Designing an antibody Fv against a JAB domain-containing protein

The target is a JAB domain-containing protein from Gammaproteobacteria. Its binding site combines an acidic loop, exposed aromatic residues, a helical stretch bearing both nonpolar and acidic side chains, and a strand near the C-terminus.

Target sequence: MQFFIDLTEKQHDVIWRHLLPEGATQESAAFIFAEFHEDNKTLLLKAQDYFLVEQDGFIAQYDDYIELSDESRISIIKQAHQTNTALIELHSHPFDSPWSAAFSIADMNGFEETVPHMWWRLPGRPYAAIVVSPRGFDSLVWQKDPNSPECLSALRVDKKVLKPTGMTLGGKHVISK

Starting Fv: VH: DVQLQESGPGLVKPSQSLSLTCSVTGYSGTSVKSVNWIRQFPGNKLEWMGYIVPRGMMFYNPSLKNRVSITRDTSKNQFFLKLNSVTAEDTARYYCTRFRKRYMYWGQGTLVTVSA VL: DIVMTQSQKFMSTSVGDRVSITCKASQNIGKYLAWYQQKPGQSPKLLIYSASNRKTGVPDRFTGSGSGTDFTLTINNMKSEDLADYFCQQILILALTFGAGTKLELK

Here is the predicted structure of the unmutated complex.
């Protein structure tokens, strides 16, 4: 099965500028509200809207850790309900390293709680995550099981096709069930 | 607070398998879904052995390849380490550890000696 | 793998001294770095997480600094109970990797 996320160029520019502003030292976050379309071979998440998390939307924001306020989380889930959309979470790794475009162990640990919770709050909808860095991005999609993520095939920005690094799940020490 | 406690046989013969249990207890009430196994050799060198997440994925150190397996019993809140075909070089203190938010929590460790 | 190097295996020190232990990562790990203290027969005890944050209960004479590839654990006003092994650990990616340790000894 192939997984795609579609953005317009404007959406991509606004979101990426928020996540990786010039001179960024702290992790930032955003959300995309996406229409989702599935057939036998493809899951497409097409962005309808987005939400840029501002400083007051966090209870913790550091250069290696973020935690949203309950108010931000409730608001994001409510919007997804009201618009009948799937959520894509995004955050940044604002450092220049071969491994910065991969989800950290902290990120993977956070998904153990977050994804099942979102699955329960937004039933019947896929969930996706994107991590952005100066070296590119990686992305995970939960389509069948909130504990079994898969790699995004591509991020499509209008006519451009952008490939994730695949480094999070592409490591030689990953063993599927 | 969550407590991690390792248990198992302290002595294992070469070519056999070592099997360890990590029991998770505590007041917190939050279910532990993932743990690491880390061992410390004589001379203090530390080696990460593997990491198990809820259903679907286990991550193993390539240096251990197909000798290691990590499993979970959700009904007992326990995690298991099995290391096959052991030699004296597998003599170490074995720790069960848990990452939560920003740092790791360590068990007390259990010493395993591999000797004839 | 990300190699963590502690270049000094042993350091001689005296009570009251300022001691600095260094750790170098083979690649930029941001601030994904922990420091541990370990005494004989005990498990590693977390001192510093995220390169510079003291864990609750750790005395303020322990400070962590650095980011990227170069990290330092500093002990101000060294006390006899601080004689131990000290390890750094990167926690950015699997496989998790550790420095070989630095042992503090009395002169």
């Amino acid at each position: 099965m192939q997984f795609f996320i579609d953005l317009t160029e404007k959406q991509h520019d606004v979101i990426w500028r928020h996540l990786l502003p010039e001179g960024a030292t702290q992790e930032s976050a955003a959300f995309i509200f996406a229409e989702f379309h599935e057939d036998n071979k493809t899951l497409l998440l097409k962005a309808q809207d987005y939400f840029l998390v501002e400083q007051d939307g966090f209870i913790a924001q550091y250069d290696d850790y973020i935690e949203l306020s309950d108010e931000s989380r409730i608001s994001i889930i409510k919007q997804a309900h009201q618009t009948n959309t799937a959520l894509i979470e995004l955050h940044s790794h604002p450092f220049d390293s071969p491994w910065s475009a991969a989800f950290s162990i902290a990120d993977m640990n956070g998904f153990e709680e977050t994804v099942p919770h979102m699955w329960w709050r937004l039933p019947g909808r896929p969930y996706a995550a994107i991590v952005v860095s100066p070296r590119g991005f990686d992305s995970l999609v939960w389509q069948k099981d909130p504990n079994s993520p898969e790699c995004l095939s591509a991020l499509r920005v209008d006519k451009k096709v952008l490939k994730p690094t695949g480094m999070t799940l592409g490591g030689k020490h990953v063993i599927s069930k | 607070d969550v407590q991690l406690q390792e248990s198992g046989p302290g002595l294992v013969k070469p070519s056999q398998s070592l099997s360890l249990t990590c029991s998770v207890t505590g007041y917190s009430g939050t279910s532990v879904k993932s743990v690491n196994w880390i061992r410390q050799f004589p001379g203090n060198k530390l080696e990460w052995m593997g990491y198990i997440v809820p259903r679907g994925m286990m991550f193993y150190n390539p240096s251990l390849k197909n000798r290691v397996s990590i499993t979970r019993d959700t009904s007992k809140n326990q995690f298991f380490l099995k290391l096959n075909s052991v030699t004296a070089e597998d003599t170490a203190r074995y720790y069960c550890t848990r990452f939560r938010k920003r740092y790791m929590y360590w068990g007390q460790g259990t010493l395993v000696t591999v000797s004839a | 793998d990300i190699v963590m190097t502690q270049s000094q295996k042993f350091m001689s020190t005296s009570v009251g001294d300022r001691v600095s232990i260094t750790c170098k990562a083979s690649q930029n790990i941001g601030k994904y770095l922990a420091w541990y203290q370990q005494k004989p027969g005990q498990s590693p005890k977390l001192l510093i997480y995220s390169a510079s944050n003291r864990k609750t209960g750790v005395p303020d004479r322990f400070t962590g600094s650095g980011s990227g590839t170069d990290f330092t654990l500093t002990i101000n006003n060294m006390k006899s109970e601080d004689l131990a092994d000290y390890f750094c650990q990167q926690i950015l990616i699997l496989a998790l990797t550790f420095g070989a340790g630095t042992k503090l000894e009395l002169k």

Binder residues are marked HC (heavy chain) or LC (light chain) and numbered sequentially along each chain; unmarked residues are the target's. All structures and effects here are a structural model's predictions, plausible but untested by experiment. Each trial mutates the baseline, the best design so far.

Trial 1. True or false: HC F99->V with LC Y32->K costs the Fv some of its binding?

Prediction: True, much binding is lost, and the baseline stays. In CDR-H3, HC F99 rests against A106 and N109. In CDR-L1, LC Y32 hydrogen-bonds to E27 and lies against D64, F95 and S104. Lysine may be a poor substitute for that ring, but the model cannot place this variant reliably, and the trial does not separate the two mutations.

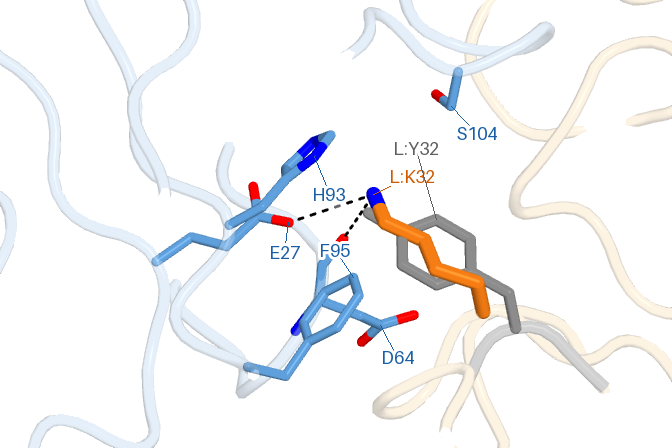
LC Y32->K, with the old side chain gray, the new one orange, and target E27, D64, H93, F95 and S104 blue. Here and below, any dashes link polar atoms that lie close in one sampled model; the description keeps to bonds found in a majority of the models.

Trial 2. Which binds more tightly, the baseline or a variant with HC G56->R, HC F99->Y, HC R102->Q and LC L96->V?

Prediction: Neither; they look equivalent, so the baseline stays. HC Y99 adds contact with I105, while the shorter LC V96 nearly lets go of it. HC Q102 keeps Y65 but gives up Y62 and the salt bridge to D64, and HC R56 only grazes the target. Gains and losses may cancel.

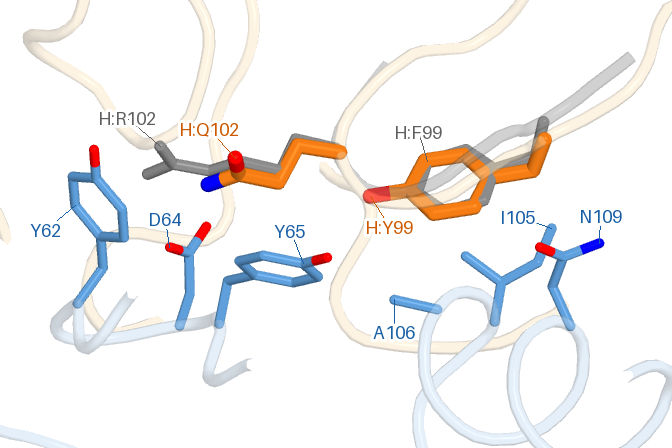
HC F99->Y and HC R102->Q with target Y62, D64, Y65, I105, A106 and N109.

Trial 3. How do HC F59->Y and HC Y60->F affect the thermodynamic favourability of binding?

Prediction: It is essentially unaffected, and neither mutation is kept. These CDR-H2 residues lie along the target's C-terminal strand. HC position 59 shifts from H173 and V174 to I175, while HC F60 gains a backbone hydrogen bond with V174 and contact with S176.

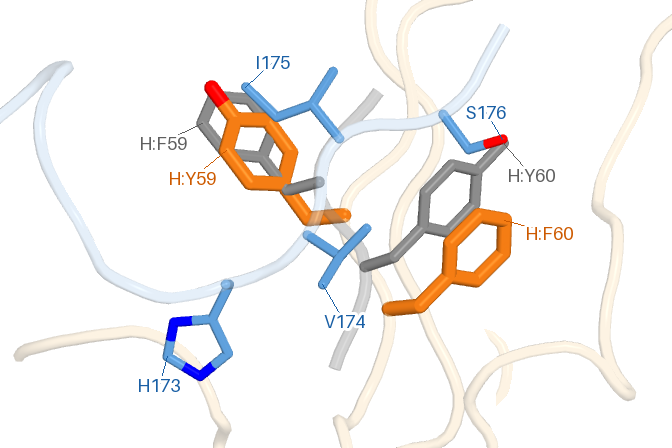
HC F59->Y and HC Y60->F with target H173, V174, I175 and S176.

Trial 4. True or false: HC F99->V with LC L94->V weakens binding?

Prediction: False; the Fv gains binding, and this becomes the baseline. Both valines settle against I105. HC V99 retains A106 and the backbone hydrogen bond to N109. LC V94, in CDR-L3, leaves H173, which LC D1 and LC A95 pick up, and HC R98 gains a salt bridge to E112. Compact nonpolar side chains seem to suit I105. Since HC F99->V is tolerated here, LC Y32->K is the likelier cause of the loss in trial 1.

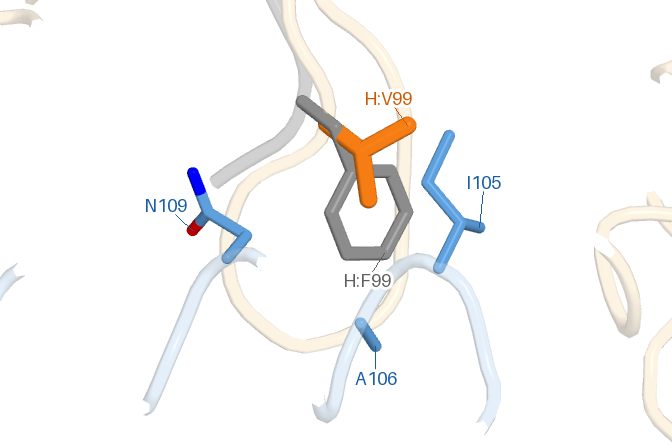
HC F99->V with target I105, A106 and N109.

Trial 5. Compare the baseline with a variant carrying HC M57->L, HC M58->I, HC R100->H and LC I93->P: which binds more tightly?

Prediction: The baseline does, by far, and it stays. Histidine, shorter than arginine and mostly uncharged, loses HC R100's salt bridge to E113. The bridges from HC R98 to E112 and HC R102 to D64 also disappear. HC L57 slips away from L169, while HC I58 keeps its backbone bond with I175 and LC P93 still meets W99. Lost charge pairing is a plausible cause, though no mutation is isolated.

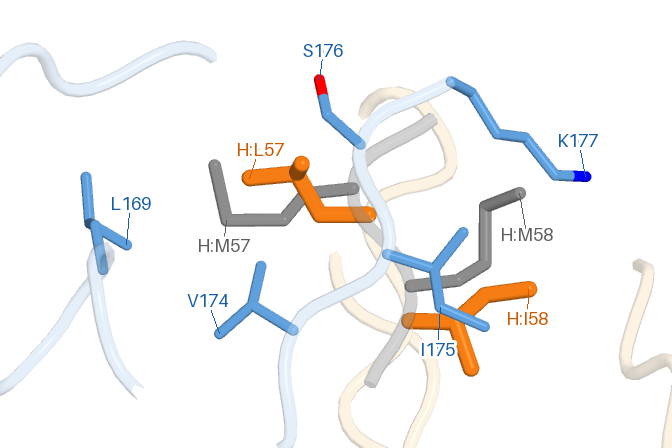
HC M57->L and HC M58->I with target L169 and V174 through K177.

Trial 6. What happens to the favourability of binding with HC K33->R, HC Y51->F, LC I91->L and LC L92->M?

Prediction: It goes down, and the baseline stays. HC R33, in CDR-H1, loses a backbone hydrogen bond to E112, and LC M92 loses one with I105 while reaching W99. HC F51 adds N109, LC L91 remains peripheral, and HC R98 switches from E112 to E113. These mixed changes offer no clear culprit.

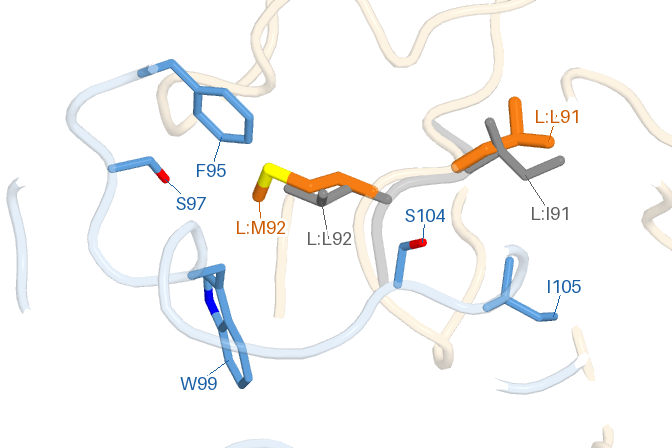
LC L92->M and LC I91->L with target F95, W99, S104 and I105.

Trial 7. True or false: HC G56->D with HC M58->I sacrifices some binding?

Prediction: False; binding improves, and both mutations join the baseline. HC I58 keeps the backbone bond with I175 and now leans on K177. HC D56 only brushes K177, though their opposite charges might help. LC L92 gains W99. However, the HC R98 bridge to E112 goes, as do both backbone bonds lost in trial 6, so the contacts explain the gain only partly.

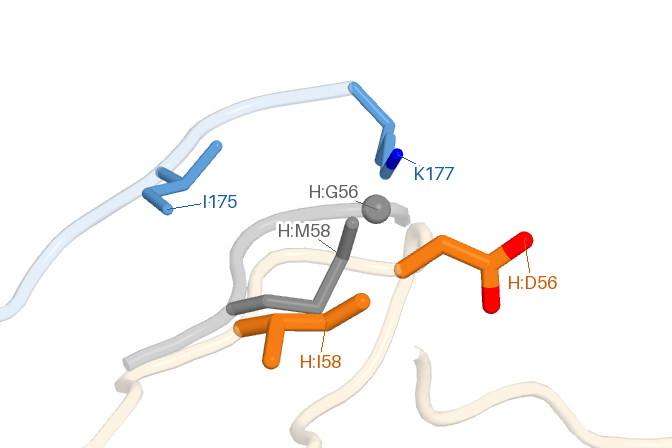
HC M58->I and HC G56->D with target I175 and K177.

Trial 8. Which holds the target more tightly, the baseline or a variant with HC P54->S, HC M57->L, LC I93->S and LC A95->Q?

Prediction: The variant does, and it becomes the baseline. HC S54 adds a hydrogen bond to the backbone of N147, which proline cannot donate. HC L57 nestles against P149, L169 and H173, where methionine had little contact. LC S93 keeps W99, while LC Q95 trades H173 for W99 and a hydrogen bond to K172. Added polar bonds and closer packing may both contribute. HC L57 and HC I58, both present in trial 5, are evidently tolerated together in this setting.

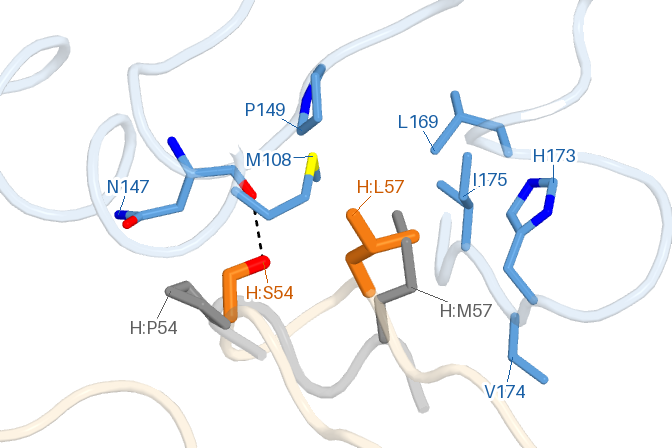
HC M57->L and HC P54->S with target residues including N147, P149, L169 and H173.

Trial 9. How do HC Y51->I, HC S54->G, HC I58->R and HC Y60->F change the favourability of binding?

Prediction: It falls, and the baseline stays. HC I51 loses M108, and HC G54 exchanges its bond to N147 for a backbone bond to E112. HC positions 58 and 60 lose their backbone bonds with V174 and K172, respectively. A looser fit of CDR-H2 along the strand may explain the decline.

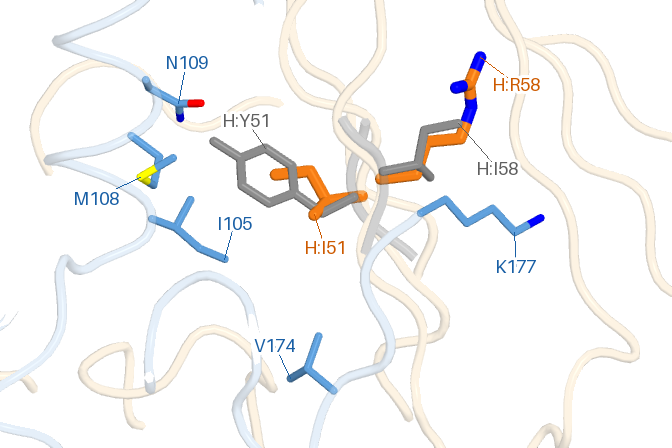
HC I58->R and HC Y51->I with target I105, M108, N109, V174 and K177.

Trial 10. True or false: HC K33->Y, HC D56->W, HC R102->V and LC Q95->D together reduce binding?

Prediction: True, and sharply, so the baseline stays. HC V102 loses Y62 and the D64 salt bridge, and bulky HC W56 swaps a hydrogen bond to S148 for contact with S176 and K177. HC Y33 still holds E112. LC D95 forms a salt bridge with K172 but leaves W99. Trial 2 tolerates the same losses at HC position 102, so they probably do not explain this alone.

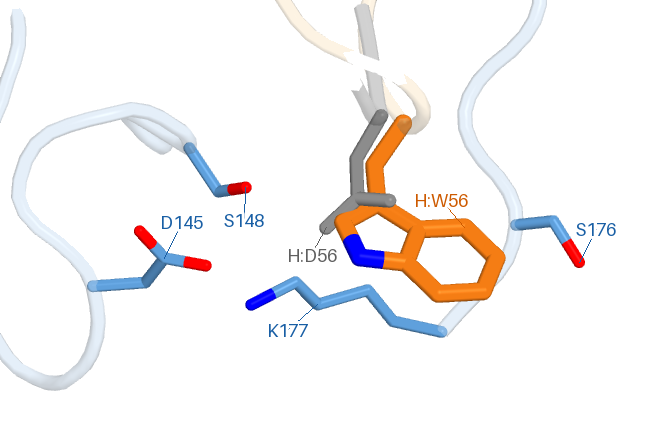
HC D56->W with target D145, S148, S176 and K177.

Trial 11. Does the baseline or a variant with HC K33->N, HC Y51->N, HC I58->L and LC V94->T bind more tightly?

Prediction: Neither; they look alike, and the baseline stays. Small, polar HC N51 largely gives up I105 and M108, but HC N33 adds a hydrogen bond to E112 and HC V53 takes over M108, perhaps compensating. HC L58 moves its backbone bond from V174 to H173. LC T94, similar in shape to valine, keeps I105.

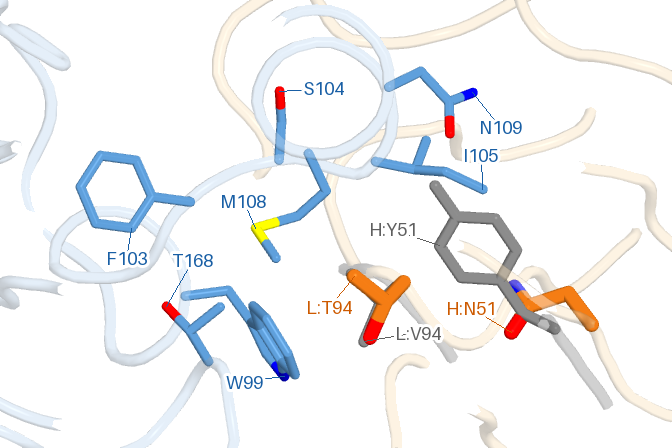
LC V94->T and HC Y51->N with target residues including W99, I105, M108 and N109.

Trial 12. How is the favourability of binding affected by LC G30->V and LC L96->A?

Prediction: It drops, and the baseline stays. LC V30 gains contact with F95, but LC A96 no longer reaches I105, and nearby LC Q27 and LC Y32 lose hydrogen bonds to S97 and H93. Alanine may trim too much where valine was tolerated in trial 2, or replacing glycine may disturb CDR-L1.

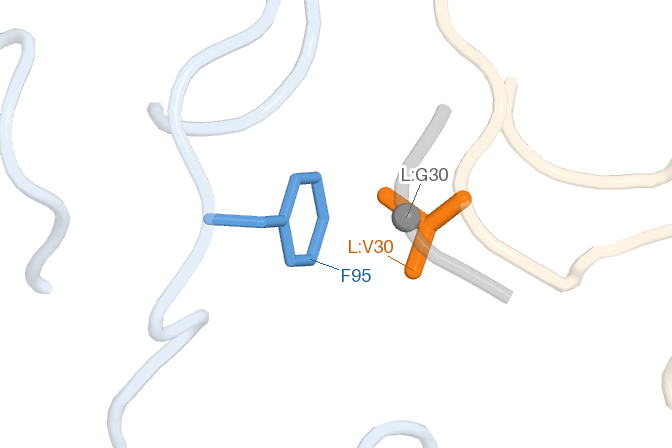
LC G30->V with target F95.

Trial 13. True or false: HC S31->K with HC D56->N costs some binding?

Prediction: False; binding is retained without improving, so the baseline stays. HC position 31 only skims E112 either way. HC N56 removes a negative charge near D145 and hydrogen-bonds to S176 instead of S148, suggesting that the charge is dispensable.

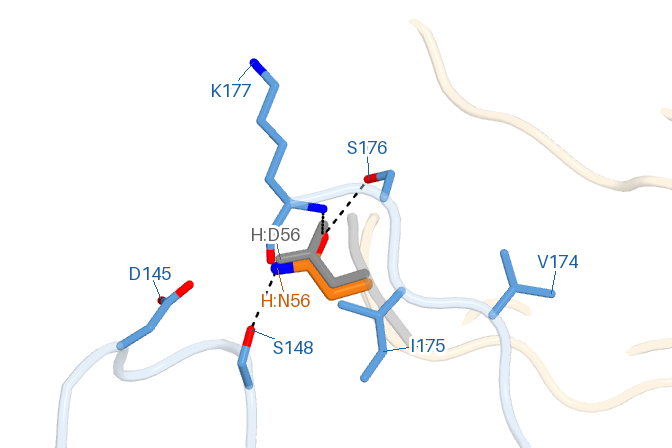
HC D56->N with target residues including D145, S148 and S176.

Trial 14. Set HC D56->R, HC F59->Q, HC V99->A and HC R100->S against the baseline: which design binds more tightly?

Prediction: The baseline, by a wide margin, so it stays. HC R56 finds no stable partner, HC Q59 loses the ring's packing against L169 and H173, HC A99 falls short of I105 and A106, and HC S100 loses the E113 salt bridge. Removing nonpolar contact and charge pairing together probably accounts for the drop.

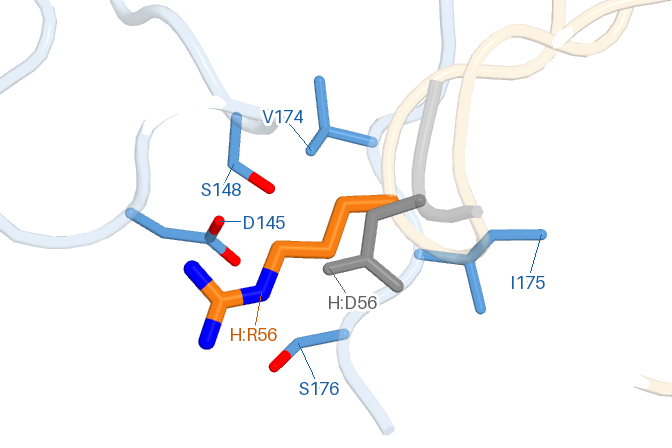
HC D56->R with target D145, S148, V174, I175 and S176.

The best design carries the mutations from trials 4, 7 and 8 and is predicted to bind far better than the starting Fv.

Final Fv: VH: DVQLQESGPGLVKPSQSLSLTCSVTGYSGTSVKSVNWIRQFPGNKLEWMGYIVSRDLIFYNPSLKNRVSITRDTSKNQFFLKLNSVTAEDTARYYCTRVRKRYMYWGQGTLVTVSA VL: DIVMTQSQKFMSTSVGDRVSITCKASQNIGKYLAWYQQKPGQSPKLLIYSASNRKTGVPDRFTGSGSGTDFTLTINNMKSEDLADYFCQQILSVQLTFGAGTKLELK

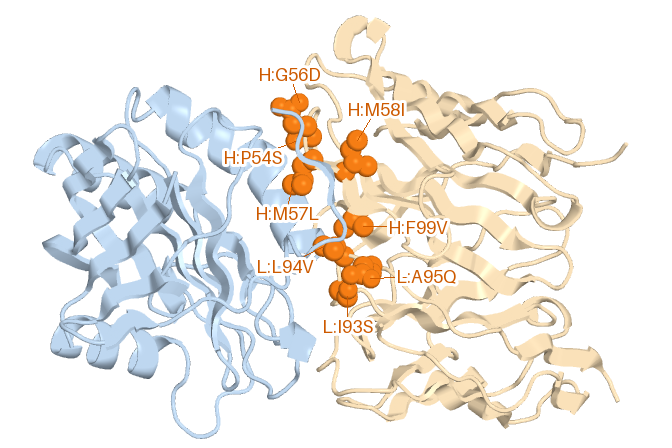
The final complex, with the target pale blue, the binder pale orange, and side chains that differ from the start as orange spheres.

For this target, the predictions favour nonpolar side chains around I105 and A106, notably compact HC V99 and LC V94, supported by LC L96. They favour basic CDR-H3 residues opposite the acids: HC R98 at E112, HC R100 at E113, HC K101 at E67 and the more replaceable HC R102 at D64. In CDR-H2, they favour a small hydrogen-bond donor at HC position 54, hydrophobic HC L57 and HC F59 against L169, and backbone pairing along the C-terminal strand. Around F95 and W99, they favour aromatic LC Y32, nonpolar LC L92 and neutral, polar LC Q95.

The predictions argue against lysine at LC position 32, replacing HC R100, and trimming HC V99 or LC L96 to alanine. Because every trial combines mutations, each of these preferences is an inference about one part of a larger change.